Interviewer: The target is a 3-oxoacyl-(acyl-carrier-protein) reductase from Acidobacteriota, with this sequence: MQNSPNKNALIFGGASGIGGATARIMIEQGARVTIADVRRPSGWADEAAQYVDCDVRDPEQVGNAVRCAAAQAPLDWLVYSTGIQHYGSVVSTPVEEYDLVQSINSRGAFLACRAAIPEMRNGGAIVLVSSVQALATQKGVAAYAASKGTLEALMRAMAVDHAKDNIRVNSVLPGTVDTPMVRSSAARFGGTDGLEQTLQQWGDSHPLGRVAHAEEIANLIAFLLSDKASFITGASYRVDGGLLAQLAVRL

The starting binder is a nanobody: QVQLQESGGGLVQAGGSLRLSCAASGSISSNNRMGWYRQAPGKEREFVATILSSGYANYADSVKGRFTISRDNAKNTVYLQMNSLKPEDTAVYYCAVGLGESEDGTGYVLYWGQGTQVTVSS

Predicted starting complex, target first:
Amino acid sequence: MQNSPNKNALIFGGASGIGGATARIMIEQGARVTIADVRRPSGWADEAAQYVDCDVRDPEQVGNAVRCAAAQAPLDWLVYSTGIQHYGSVVSTPVEEYDLVQSINSRGAFLACRAAIPEMRNGGAIVLVSSVQALATQKGVAAYAASKGTLEALMRAMAVDHAKDNIRVNSVLPGTVDTPMVRSSAARFGGTDGLEQTLQQWGDSHPLGRVAHAEEIANLIAFLLSDKASFITGASYRVDGGLLAQLAVRL
Amino acid sequence: QVQLQESGGGLVQAGGSLRLSCAASGSISSNNRMGWYRQAPGKEREFVATILSSGYANYADSVKGRFTISRDNAKNTVYLQMNSLKPEDTAVYYCAVGLGESEDGTGYVLYWGQGTQVTVSS
């Protein structure tokens, strides 16, 4: 059983999905939680967490979110869960769409960490929410895959640079997770009527035979942030139901 | 380089209806979604609804059951049917074109319209 009284956490993308599940776990553990997102979380967080409106593309808004989170105590924990999914090949992707994907999924993480690390005055831990797409890919996700590969490189660089500051930096690499992002993608490909069949089909690609719940990713994030992970830094952790452990071979 | 033109705003009594429309000029890719946001005086701009080219829609809790979003892909036009209007719905309504699937399922906005005033009197 893990309690986190007096821990101060900032979660970018914390209003929904993996970030929202992470916020809930941290609140239950007694941490002080600030959620930085472009939309307020639903009612579960209204009184339990601080919300700051934040578009991660804007350095001033990122700076403000960090100042709000660190106003009364140094930050202990940072989670970057903000992201967008995007579809297209290199040839089919308009340059402005490529730039937007990087600005949110990659540059936003850089801005968040750049602003937050100076406020982690007693050390702490950072988790970046990457993807299995950083290690392997499917057709038609070039901009998205590139953005998640950037997070892996950024994670390693920060882990090395800030070990002297007692800051650990790691990434989680989910497979398919049942979130509003994934449901929107499923509706894009399967239509509204085929959404559930598409989710089942995606789940079947995983050896565990299903998509993950957001809480299953959040549990790993909480562990990596905790003192039980004290010798873990610069590491990428797949949480993918076995997806990348298998070969695509039929007998 | 997408330009958005809203229409259909105005003054209506509580309980009434309005239909907003917004036409996009320029290229809209299959990754784009179209939607509506609103901003009441002194408040932050807030999400109202979005819709994919497939017809899949998301709504803010405050408007579910009362508002319906739809789109005409051939015309790059999005509509918002607003029924059972309340004084709290008074705001400037902004058309938006966004990209991708964000964590909350609404996408990130690339282009904003100029806004159209909706005023609901009691």

How does it sit?

Designer: All structures and outcomes here are computed, not measured. Numbering runs sequentially along each chain, without an antibody scheme.

In the binder's CDR3, Tyr108 rests against target Val38, Thr82, Ile84 and Ile104, while Glu101 and Asp104 form salt bridges with target Arg188 and Arg39, respectively. CDR1 meets target His86, Tyr87 and Glu97, and CDR2 leans on the helix carrying Arg188.

Interviewer: Could E101Q give the binder a tighter hold on the target?

Designer: No, the predicted hold is looser. Binder Glu101 pairs with target Arg188, lies against Met181, Ser184 and Ser185, and shares a backbone hydrogen bond with Gln85. Glutamine has a similar shape but is neutral, which suggests the charge matters. The variant cannot be placed reliably, so its contacts are unknown.

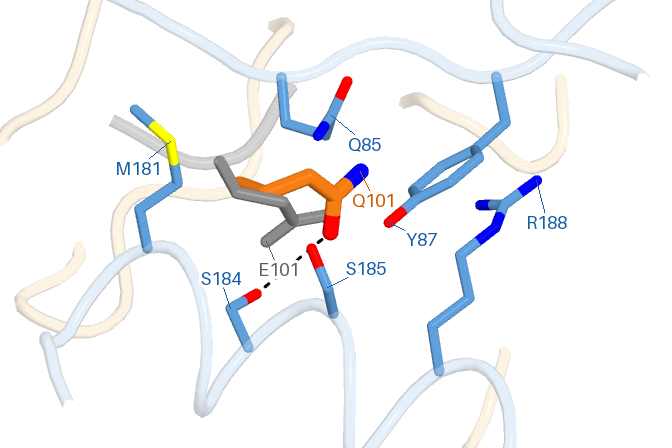
E101Q is shown with the old side chain in gray, the new in orange, and target residues including Gln85, Met181 and Arg188 in blue. The close-ups each come from a single predicted structure, whose polar contacts are dashed; the text counts only contacts that most of the models share.

Interviewer: Any binding benefit from S54N with D104G?

Designer: Yes, a predicted benefit, and this becomes the running best. Binder Ser54 only grazes target Ala187 and Arg188, whereas the longer asparagine hydrogen-bonds to their backbone. Binder Gly104 gives up the aspartate's salt bridge to target Arg39 and backbone hydrogen bond to Ser16. Elsewhere, binder Asn32 gains a hydrogen bond to target Glu97. The mutations arrive together, so neither can claim the credit.

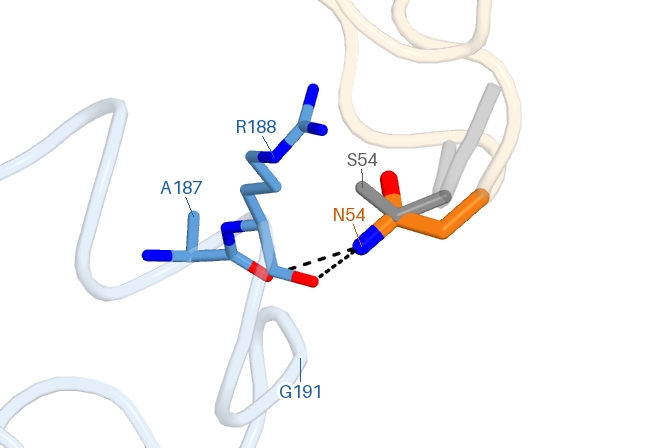
S54N is shown beside target Ala187, Arg188 and Gly191.

Interviewer: Where does L99G belong: stronger binder, weaker binder, or no change?

Designer: Essentially no predicted change, so the leucine stays. Binder Leu99 touches target Ile84, His86, Glu97 and Leu100, while glycine makes no lasting contact. Some CDR1 contacts go too, but binder Glu101 regains its backbone hydrogen bond with target Gln85, which may compensate.

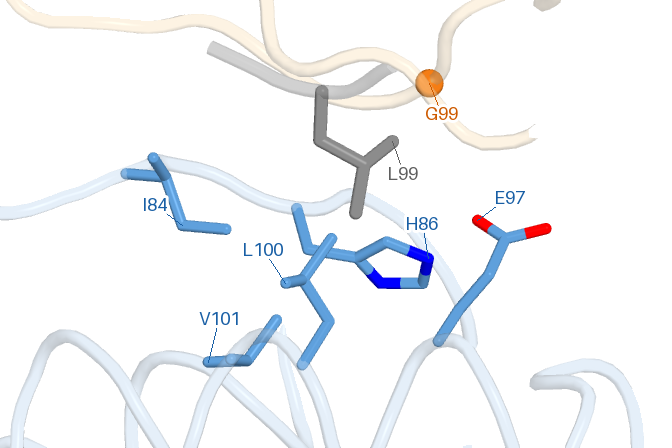
L99G is shown with target Ile84, His86, Glu97 and Leu100.

Interviewer: What do N31D and S102F together do to the strength of the complex?

Designer: They weaken it in the prediction. Binder Asp31 keeps the asparagine's contacts with target His86 and Tyr87 and adds a salt bridge to Arg188. Binder Ser102 skims target Ser16 and Pro180, and the phenylalanine finds no stable partner. Hydrogen bonds from binder Ser30 and Asn32 disappear, perhaps outweighing the gains, though either mutation could be responsible.

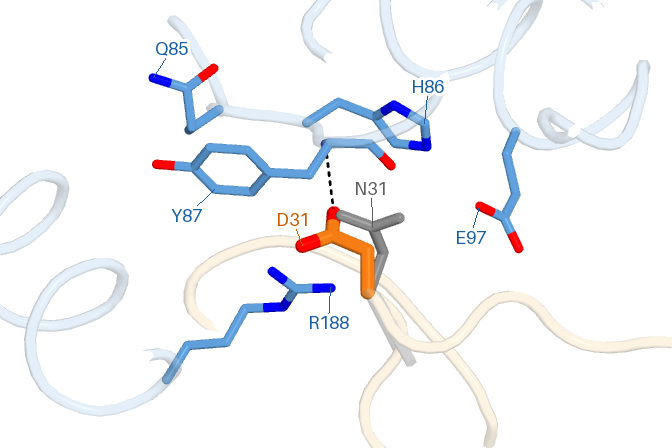
N31D is shown with target His86, Tyr87 and Arg188.

Interviewer: Could Y111P tighten the hold?

Designer: No, the modelled hold is looser. Binder Tyr111 only brushes target Glu96, and proline has no consistent contact. Other contacts shift, with binder Asn31, Asn32 and Leu99 letting go of target His86, Glu97 and Ile84, respectively. Proline restricts the backbone and removes its amide hydrogen, so it may distort the base of CDR3.

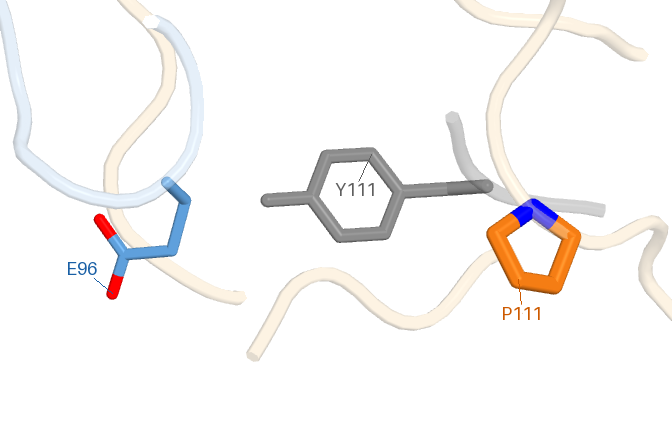
Y111P is shown near target Glu96.

Interviewer: Does binding benefit from L110R?

Designer: Yes, a benefit is predicted, and the mutation joins the running best. Like the leucine, binder Arg110 lies against target Leu100, but it adds a salt bridge to Glu97. Arginine's greasy stem and positive tip seem to suit a helix presenting hydrophobic and acidic residues side by side. Binder Glu44, in the framework, also gains a salt bridge with target Arg40.

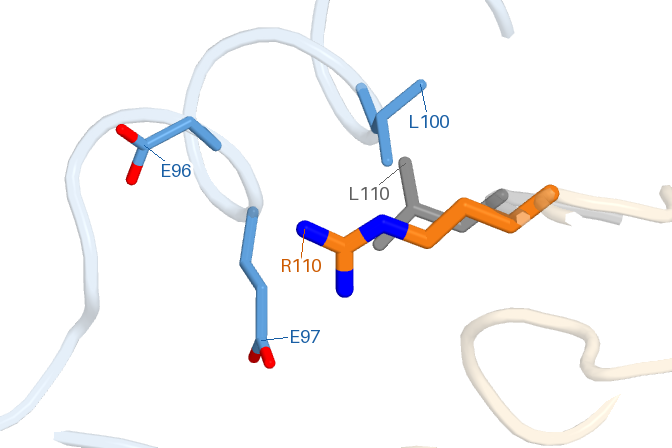
L110R is shown with target Glu96, Glu97 and Leu100.

Interviewer: Sort S30A for me: stronger, weaker, or no change?

Designer: No real change in predicted binding, and the serine stays. Binder residue 30 hydrogen-bonds to target Arg188 through its backbone, which alanine does too, so the hydroxyl appears dispensable.

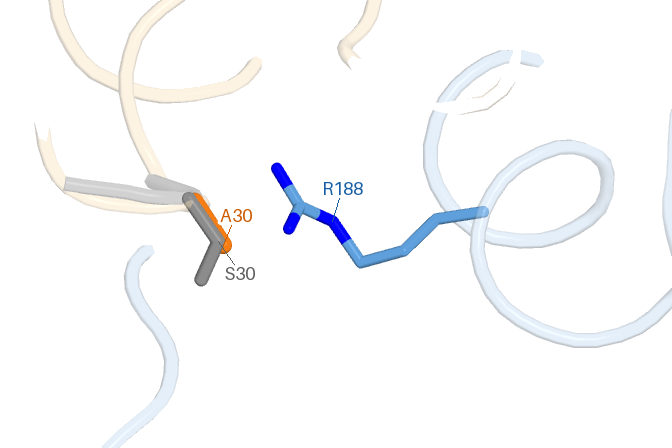
S30A is shown beside target Arg188.

Interviewer: How does E103Y with Y108V affect the strength of the complex?

Designer: It is predicted to weaken it greatly. Binder Tyr108 spans target Val38, Asp55, Val56, Arg57, Thr82 and Ile104, while the smaller valine touches Ile84, Leu100 and Ile104. Binder Glu103 has only glancing contacts, but its replacement tyrosine moves against target Val38, Thr82, Ile84 and Ile104, partly taking over the vacated site. Binder Val109 loses its backbone hydrogen bond to target Arg57. This suggests an unfavorable loop rearrangement, with each mutation's share unknown.

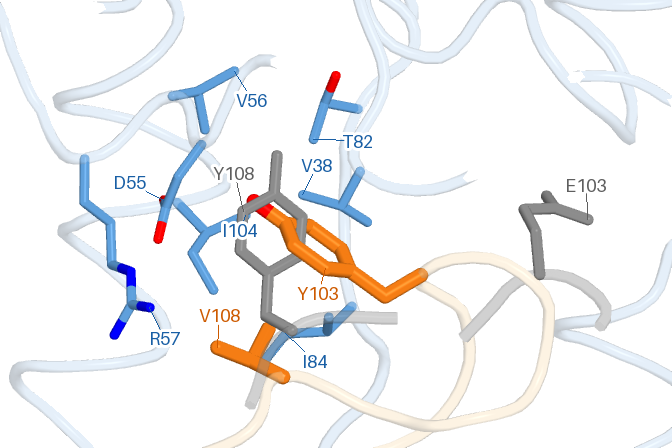
Y108V and E103Y are shown with target residues including Val38, Thr82, Ile84 and Ile104.

Interviewer: Could L99A with E101N give a tighter hold?

Designer: No, the computed hold is far looser. Beforehand, binder Leu99 sits against target Ile84, His86, Glu97 and Leu100, and binder Glu101 meets target Gln85 and Ser184. The variant has no dependable pose to compare. Since glycine at 99 is tolerated in an earlier design, suspicion falls on shortening and neutralizing residue 101, but this pair doesn't isolate that.

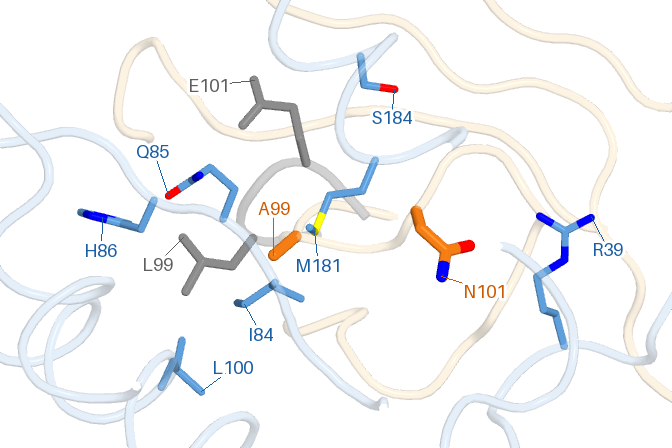
E101N and L99A are laid onto the earlier design's pose, with target residues including Ile84, Gln85, Leu100 and Ser184.

Interviewer: Any binding benefit from S53W?

Designer: No predicted benefit or harm, so it isn't carried forward. Binder Ser53 has no persistent contact, and even tryptophan only just reaches target Arg188. Binder Ser30 gains a hydrogen bond to that arginine, but the large ring apparently finds little surface to cover.

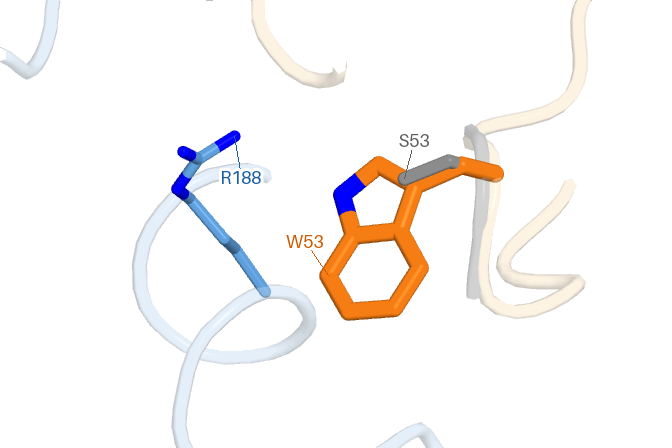
S53W is shown near target Arg188.

Interviewer: And N31D by itself: stronger, weaker, or no change?

Designer: A weaker binder, by prediction. Binder Asn31 nestles against target His86 and Tyr87, hydrogen-bonding to the histidine and to the tyrosine's backbone. Here aspartate trades those contacts for a salt bridge and backbone hydrogen bond to target Arg188, and binder Asn32 again loses target Glu97. Both Asp31 variants fare worse despite the salt bridge, so the neutral amide, which can donate hydrogen bonds, probably seats CDR1 better.

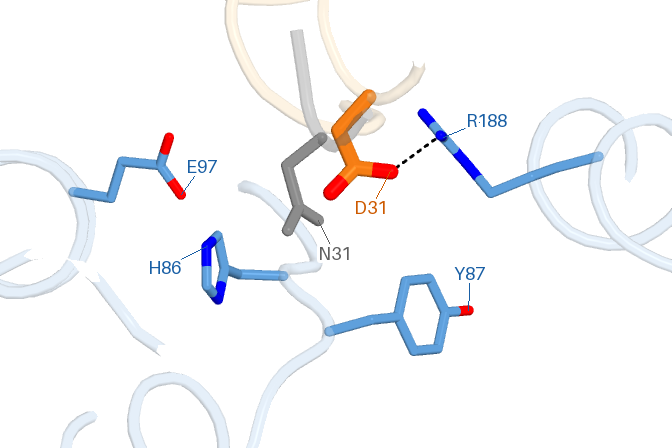
N31D is shown with target His86, Tyr87, Glu97 and Arg188.

Interviewer: What does Y111E do to the strength of the complex?

Designer: It strengthens the modelled complex and enters the running best. Neither tyrosine nor glutamate at binder position 111 keeps contact with the target here. Binder Asn54 picks up a hydrogen bond to the backbone of target Arg188, but local contacts don't explain the improvement.

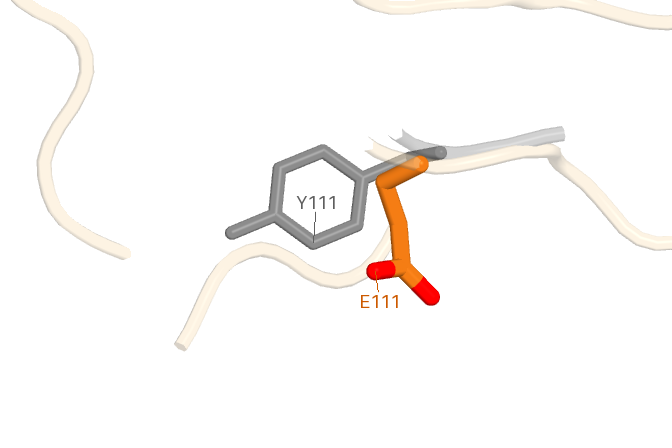
Y111E is shown with no target residue close enough to draw.

Interviewer: Could E101Q tighten the hold of this running best?

Designer: No, a looser hold is again expected. Both glutamate and glutamine lie against target Met181 and Ser184, so the contacts don't account for it. With no salt bridge to lose this time, longer-range attraction to target Arg188 is one possible reason the charge helps.

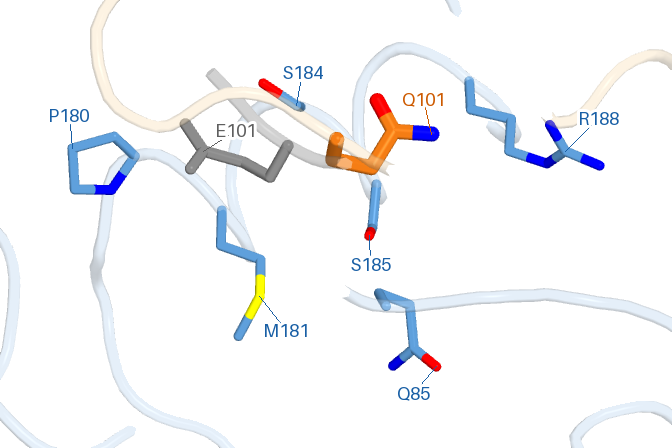
E101Q is shown with target Met181, Ser184 and Arg188.

Interviewer: Is there any benefit from Y108V with R110Y?

Designer: None. The pair is a large predicted liability. Binder Val108 touches only target Ile84 and Ile104, losing the tyrosine's broad packing and its hydrogen bond to the backbone of target Val56. Binder Tyr110 still covers target Leu100 but cannot replace the arginine's salt bridges, now to both Glu96 and Glu97. Either loss could matter, and CDR1 sheds hydrogen bonds as well.

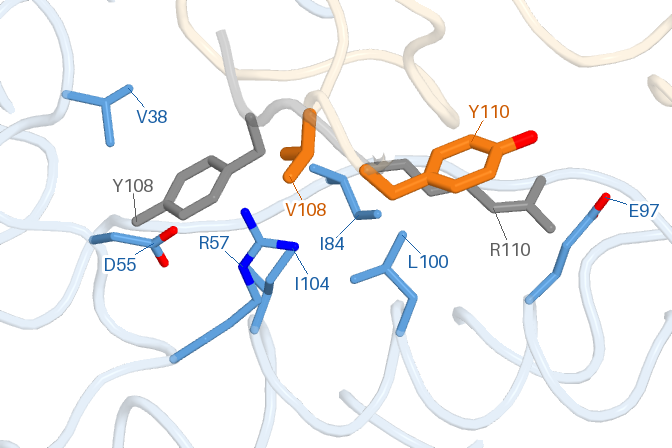
Y108V and R110Y are shown with target residues including Val38, Glu97, Leu100 and Ile104.

Interviewer: Which bin for L52E: stronger, weaker, or no change?

Designer: Weaker, in the prediction. Binder Leu52 rests on target Arg188, whereas glutamate hydrogen-bonds to target Ser184 and forms no salt bridge with the arginine. Nonpolar packing seems to be worth more here than the new polar contact.

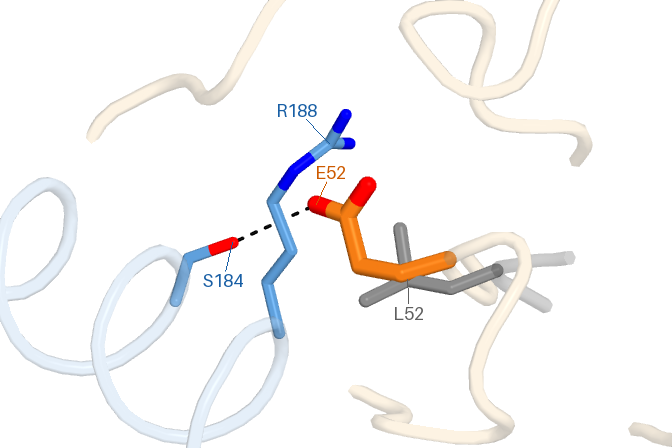
L52E is shown with target Ser184 and Arg188.

Interviewer: Which design comes out best overall?

Designer: The one carrying S54N, D104G, L110R and Y111E. It is predicted to be far better than the start, with moderate confidence in its interface. Its sequence is: QVQLQESGGGLVQAGGSLRLSCAASGSISSNNRMGWYRQAPGKEREFVATILSNGYANYADSVKGRFTISRDNAKNTVYLQMNSLKPEDTAVYYCAVGLGESEGGTGYVREWGQGTQVTVSS

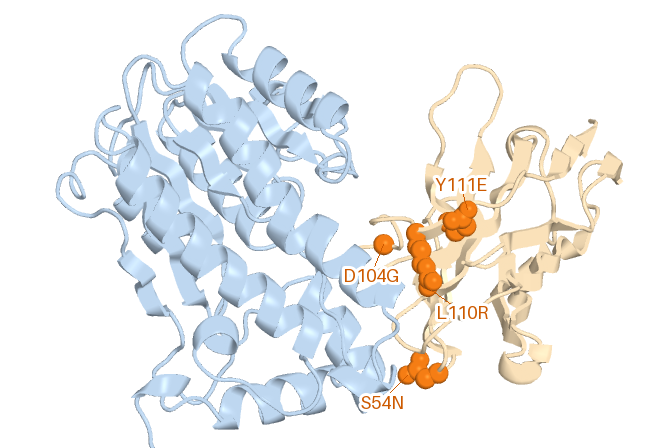
The whole final complex is shown with the target in pale blue, the binder in pale orange, and side chains that differ from the start as orange spheres.

Interviewer: So what does this target want from a binder?

Designer: In the binder's CDR3, the predictions favor arginine at 110, covering target Leu100 while pairing with Glu96 and Glu97, and glutamate at 101, against target Met181 and Ser184. They also favor a large aromatic, tyrosine, at binder position 108, spanning target Val38 to Ile104, although it is only ever replaced alongside another mutation.

In the other loops, they favor asparagine at 31 for target His86 and Tyr87, and leucine at 52 against target Arg188. Binder Asn54, which reaches the backbone of that helix, is favored jointly with Gly104, and binder Glu111 helps without touching the target. Binder positions 30, 53 and 99 tolerate the single mutations tried, with no gain.

The predictions argue against neutralizing binder Glu101, shrinking Tyr108, placing proline at 111, or introducing acids at 31 or 52. A nearby target arginine is not enough reason to add a negative charge when existing packing or hydrogen bonds may be lost.